# Tracing a nanobody interface on a TetR-like domain

The target was a TetR-like C-terminal domain-containing protein from Bacillales, possibly just one domain of it.

Target sequence: MLSSKGAPTFRTSFLTFVIEELEADVVTTTGLNEGLSHEIVLRFFGAAIVEIVEAWITGGLTEPAEVVARQMGSLLDRNL

Starting nanobody sequence: EVQLVESGGGLVQPGGSLRLSCAASGVPSSSPLTGWFRQAPGKGREFVATHYDSKDGIRTNYADSVKGRFTISRDNAGNSVYLQMNSLRAEDTAVYYCLFLLLDSGKRFGFSAYWGQGTQVTVSS

Backbone model:
């Protein structure tokens, strides 16, 4: 479990970073998510990415980084 | 390929200061999230600080235990990340690791994480 001494500021920092990178490169106003709130879509996928990467960094996910990246990319490709 | 080399660790008395450096080579022209983590013997790796250059300016975040005492910074070229550690305490004793996270935002989402080998900081009275 994450330390309880303060808010998990790494997770918050990383989520903000991920959302900004997704905004720079992802069009969410057309396609499979047409009609959905842009912010909700970005936070939905951003939170998923952050959870997976944090688990990988902390040793909770043991798969090689390239496998994790490829599978995350496939999920995003299929759902955006 | 990205390579990270930490330096600046050492033995220091309580109340003293150290400046850690993380020299990066091979960093792509993206804006990585950079940071410092630390690990004391018998404990898990603990977040210390993050830095990235957002569209709205530089963003930094710190663990509550170091806020006000530690400062993370990055040089203008972006190849080095620093951790200025002031008012050091025994509880700061740990191996400090720098981290670079890069998101590859091409046609397929990608992720790369790089760690340095660590530099030892020992605060002893």
């Amino acid at each position: 479990m994450l330390s309880s001494k303060g808010a998990p500021t790494f997770r918050t920092s990383f989520l903000t970073f991920v959302i900004e990178e997704l905004e720079a490169d992802v069009v969410t106003t057309t396609g499979l998510n047409e009609g959905l709130s842009h912010e909700i879509v970005l936070r939905f996928f951003g939170a998923a990415i952050v959870e997976i990467v944090e688990a990988w960094i902390t040793g909770g996910l043991t798969e090689p980084a390239e496998v994790v990246a490829r599978q995350m990319g496939s999920l995003l490709d299929r759902n955006l | 390929e990205v390579q990270l080399v930490e330096s600046g660790g050492g033995l220091v008395q309580p109340g003293g200061s150290l400046r850690l450096s993380c020299a990066a080579s091979g960093v792509p022209s993206s804006s990585p999230l950079t940071g410092w983590f630390r690990q004391a013997p018998g404990k898990g790796r603990e977040f210390v600080a993050t830095h990235y250059d957002s569209k709205d300016g530089i963003r930094t975040n710190y663990a509550d235990s170091v806020k006000g005492r530690f400062t993370i910074s990055r040089d203008n070229a972006g190849n080095s990340v620093y951790l200025q550690m002031n008012s050091l305490r025994a509880e700061d004793t740990a191996v400090y690791y720098c981290l670079f996270l890069l998101l590859d935002s091409g046609k397929r989402f990608g992720f790369s994480a790089y760690w340095g080998q660590g530099t030892q900081v020992t605060v002893s009275s």

The site was mostly helical. Target F10, F14, F17, V53, W56, I57, M72 and L76 formed a hydrophobic surface, accompanied by acidic E20, E21 and D25. The nanobody met it with all three CDR loops and part of its framework. Numbering runs sequentially along each chain, without an antibody scheme.

Nothing here was measured: all structures and binding effects are computed predictions. Each step was compared with the baseline, the best design up to that point. Mutations always refer to the binder.

## Step 1

S31T + F111L + A113L ranked about level with the starting design and was not kept. The smaller L111 held target M72 but lost V53, while L113 met target W56, as alanine had. T31, like serine, only grazed the target.

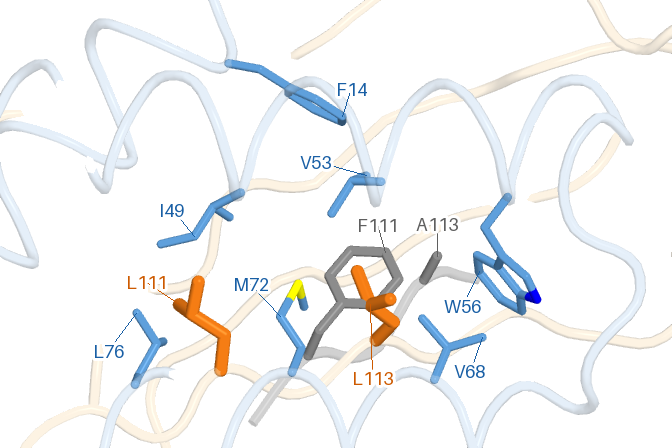
F111L and A113L near target V53, W56 and M72, with old side chains gray, new ones orange and target residues blue. Throughout, dashed lines are the polar contacts of just the one model drawn; the text counts only contacts that most of the models share.

## Step 2

P32A + S105R also left the ranking essentially unchanged, so the baseline stayed. Binder R105 gave up serine's hydrogen bond to target D25 for a salt bridge and hydrogen bond with target E21, plausibly an even trade. Position 32 in CDR1 remained peripheral.

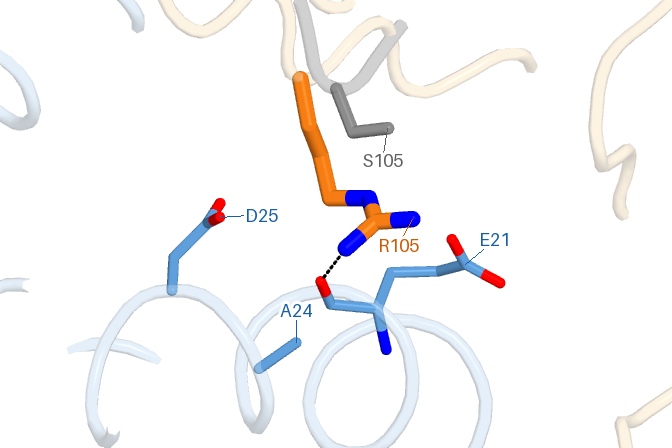
S105R beside target E21 and D25.

## Step 3

With Y52M + K55V + R59N, predicted binding was weaker, and the mutations were dropped. No reliable pose emerged, so only the old contacts offer clues. In CDR2, Y52 had rested on target F17 and E20, and R59 had formed a salt bridge with E20. Removing a ring and positive charge probably suited this aromatic, acidic patch poorly.

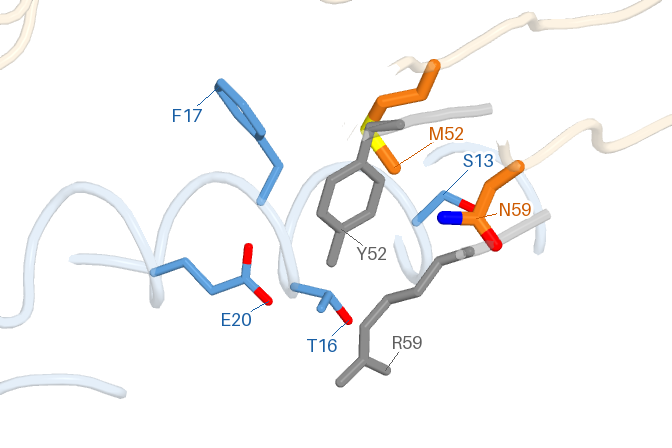
Y52M and R59N with target T16, F17 and E20.

## Step 4

T50N + L101D ranked worse and was discarded. Again the pose was uncertain. Binder T50 had touched target F10 and hydrogen-bonded to S13, while binder L101 had lain against target F10 and F14. Burying aspartate among those rings would be costly, a likely but untested explanation.

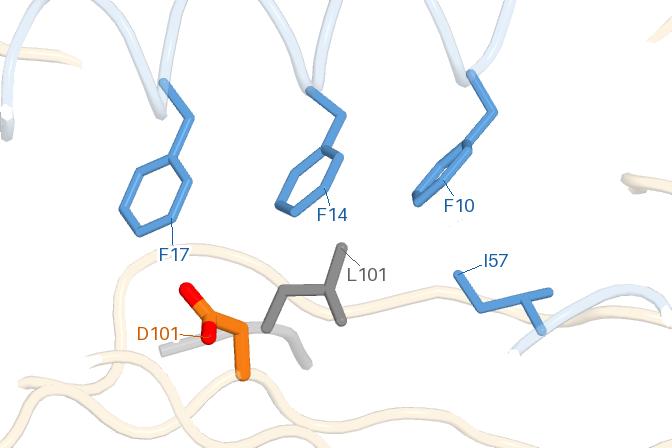
L101D near target F10 and F14.

## Step 5

S31R + L33F was predicted to stabilize the complex and became the baseline. In CDR1, R31 formed salt bridges with target E20 and E21, which serine had only skimmed, although binder R59 lost its bridge to E20. F33 retained leucine's contacts with target F14 and F17 and added F10 and S13. Either charge pairing or broader aromatic packing could explain the gain.

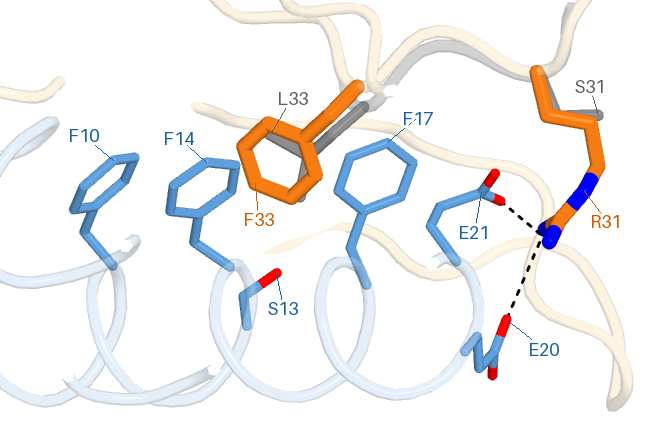
L33F and S31R with target F10, F14, F17, E20 and E21.

## Step 6

F33L + K55D + L103V was computed to be unfavorable and was set aside. Binder L33 no longer reached target F10. In CDR2, D55 lost lysine's salt bridge to target E23 and brought a negative charge near E20, probably causing repulsion. In CDR3, V103 exchanged target V18 for L22.

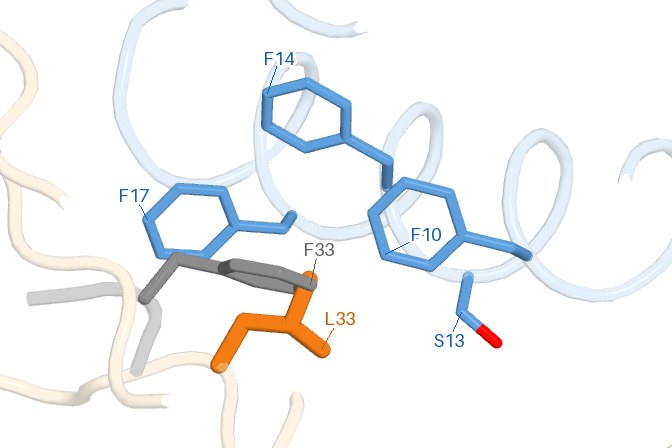
F33L against target F10, S13, F14 and F17.

## Step 7

R108G + F109W made no clear difference to predicted binding and was not adopted. The larger CDR3 ring of W109 kept target L22 and L76, added D25 and L80, and preserved the backbone hydrogen bond to D77. Position 108 hardly engaged the target either way. Packing lost elsewhere, at target W56 and I57, may have offset the additions.

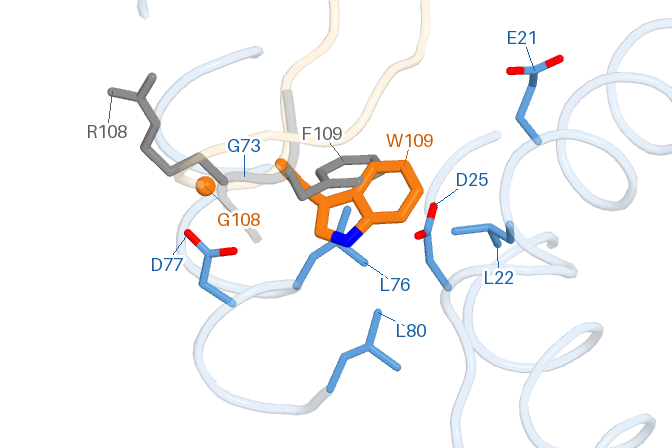
F109W and R108G near target L22, D25, L76, D77 and L80.

## Step 8

The modelled interaction got stronger with L101F + F109W + A113L, which formed the next baseline. F101 added target F17 to leucine's F14 and V53 contacts. W109 spread onto target D25, G73 and L80, and L113 reached beyond target W56 to V53, A65, V68 and A69. Larger CDR3 side chains apparently filled the hydrophobic surface better. Because W109 and L113 had each appeared in neutral steps, the gain may have required F101 or the combination.

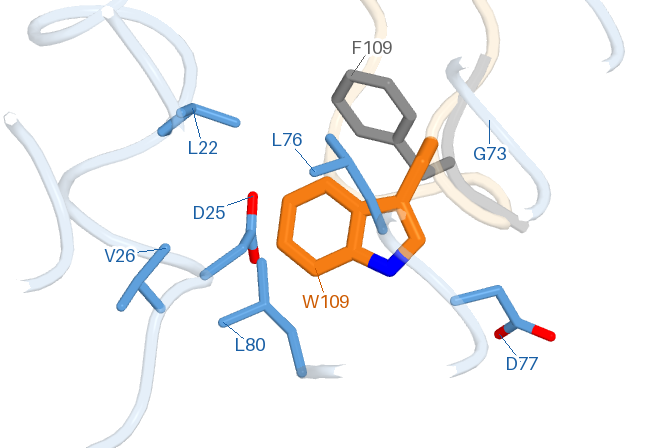
F109W among target L22, D25, G73, L76, D77 and L80.

## Step 9

F33L + L99F + L113G ranked far worse and was rejected. Binder L33 let go of target F10 and S13, and F99 lost leucine's contact with target W56. G113, lacking a side chain, left the pocket around target W56 and A65 almost untouched. The combined loss of packing probably explains the drop.

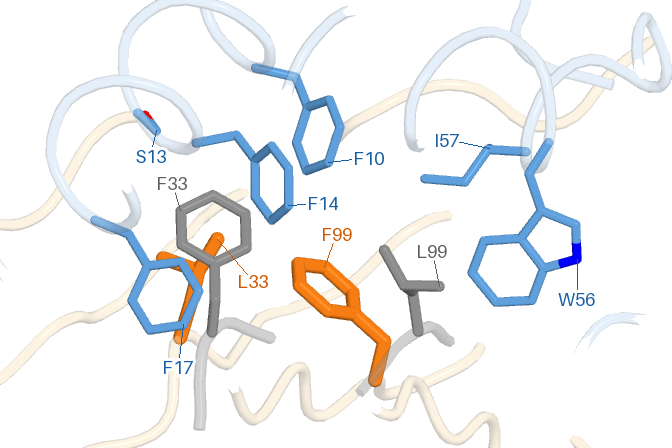
F33L and L99F near target F10, F14, F17 and W56.

## Step 10

Predicted binding was much weaker for T50H + Y52I + L113V, so the baseline stood. H50 kept a hydrogen bond to target S13 but lost F10, while I52 still met target F17, though without a ring. The shorter V113 retained only target W56. As in step 9, shrinking this CDR3 side chain may have left the pocket underfilled.

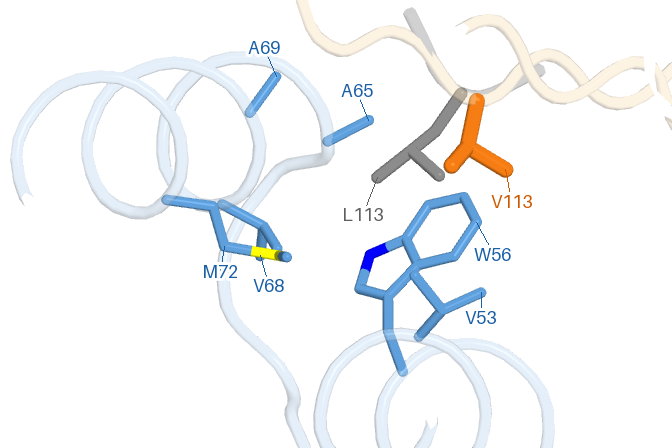
L113V beside target V53, W56, A65, V68 and A69.

## Step 11

R31T + F33I + W109Y was predicted to destabilize the complex greatly and was abandoned. No dependable pose was found. The mutations removed binder R31's pairing with target E21, replaced the ring facing target F10 and F14, and shrank the one spanning target L22 to L80. Their separate costs could not be resolved.

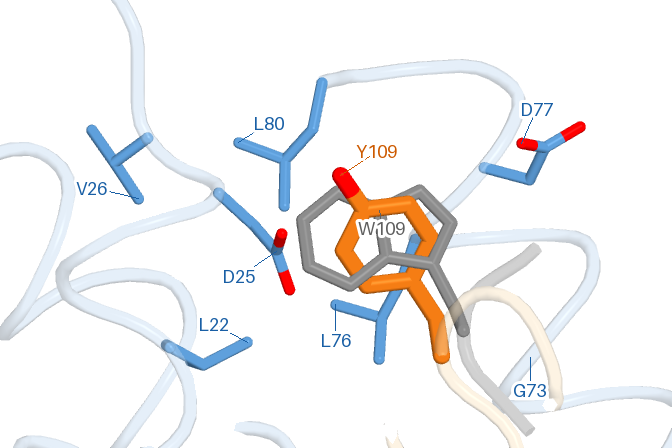
W109Y with target L22, D25, L76 and L80.

## Step 12

Y52W + S105Y + G106S ranked about the same and was not carried forward. W52 kept target F17 and added T16 and E20, suggesting room for a larger ring. Y105 hydrogen-bonded to target E21 but surrendered serine's hold on D25, and S106 made no lasting contact.

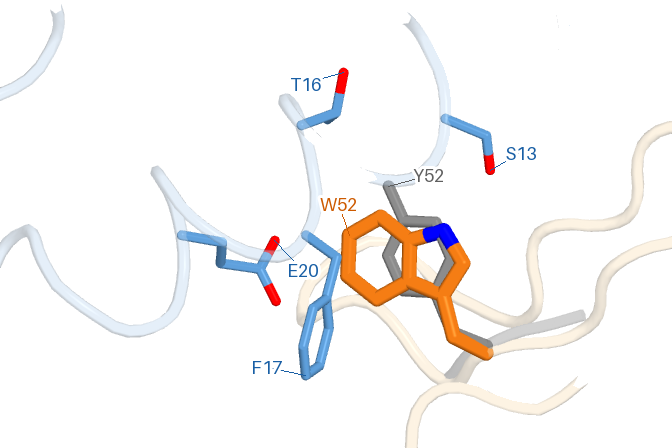
Y52W near target T16, F17 and E20.

## Step 13

S54R + F111I + S112D ranked better and replaced the baseline. In CDR2, R54 turned serine's hydrogen bond with target E20 into a salt bridge, although binder K55 lost its bridge to target E23. I111 kept target A69, M72 and G73 but released I49 and L76, and D112 barely reached the target. The new charge pair is a plausible source of the gain, but it was not tested alone.

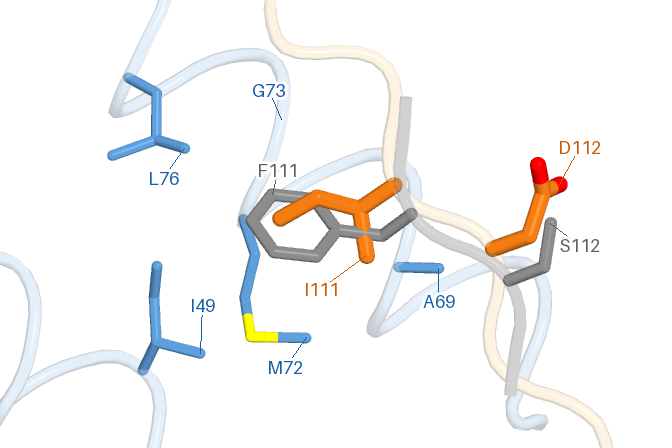
F111I and S112D by target A69, M72 and G73.

## Step 14

D53T + S105R + R108G was computed to be favorable, and all three mutations were kept. R105 lay against target D25 and formed a salt bridge with D77, while G108 gave up arginine's hydrogen bond to the D25 backbone. T53 made no steady contact, but neighboring binder R54 gained target F17 and a salt bridge to E21. Removing aspartate may have freed that arginine. S105R and R108G had each featured in neutral steps, so context probably mattered.

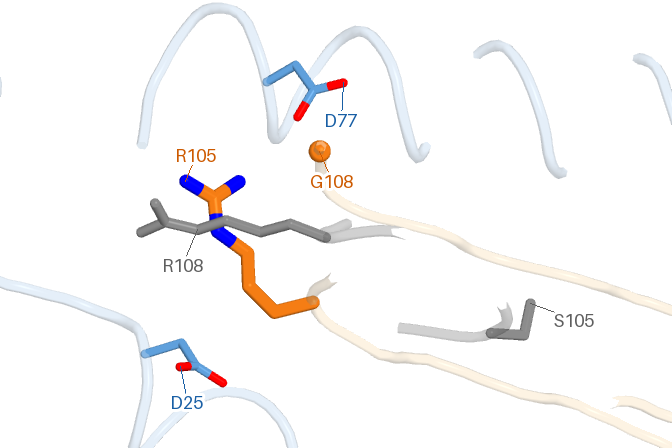
S105R and R108G near target D25 and D77, with the old binder overlaid on the new pose.

## Step 15

P32A + G57E + I58V left the modelled interaction roughly as strong as before and was not retained. Binder position 32 only brushed target F17, and positions 57 and 58 made no steady contact. Binder R54 lost its bridge to target E20 while binder Y52 gained a hydrogen bond there, with little net effect.

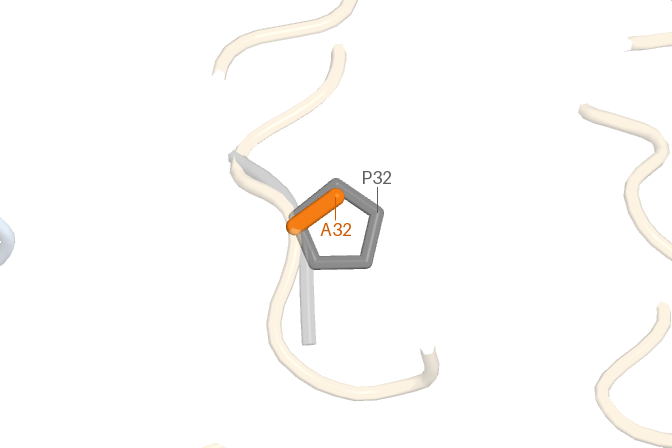
P32A, with no target residue close enough to be drawn.

## Step 16

R59N + F101L + R105D ranked far worse and was discarded. N59 lost the salt bridge to target E20, and L101 no longer reached target F17 or I49. D105 lost contact altogether, probably repelled by target D25 and D77.

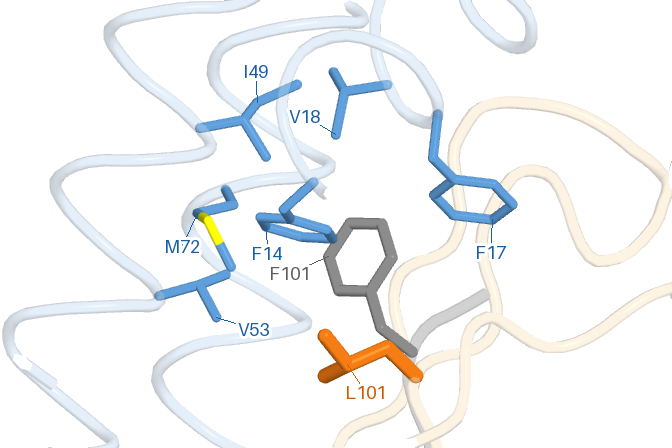
F101L among target F14, F17, I49 and V53.

## The final design

The design from step 14 was the best overall. It ranked far better than the start, and its interface was predicted with confidence.

Final nanobody sequence: EVQLVESGGGLVQPGGSLRLSCAASGVPSSRPFTGWFRQAPGKGREFVATHYTRKDGIRTNYADSVKGRFTISRDNAGNSVYLQMNSLRAEDTAVYYCLFFLLDRGKGWGIDLYWGQGTQVTVSS

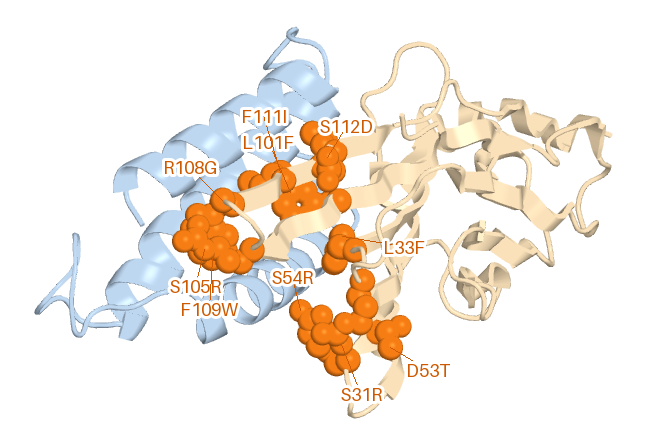
The whole final complex, with the target pale blue, the binder pale orange and side chains that differ from the start as orange spheres.

## What this target wants

Because mutations came in groups, individual preferences remain inferences. The predictions favor a broad hydrophobic core: phenylalanines at binder positions 33 and 101 against target F14 and F17, tryptophan at 109 across target L22, L76 and L80, and leucine at 113 beside target W56 and A65. Isoleucine at 111 fitted against target M72, and an aromatic ring at 52 suited target F17. Binder T50 and framework F37, F47 and W115 completed the packing around target F10, W56 and I57.

Around that core, the predictions favor arginines at binder positions 54 and 59 facing the target's E20 and E21 patch, and at 105 facing target D77. They argue against smaller side chains at binder positions 33, 101 and 113, losing R59, and placing aspartate in the core or directly against the target's acidic residues.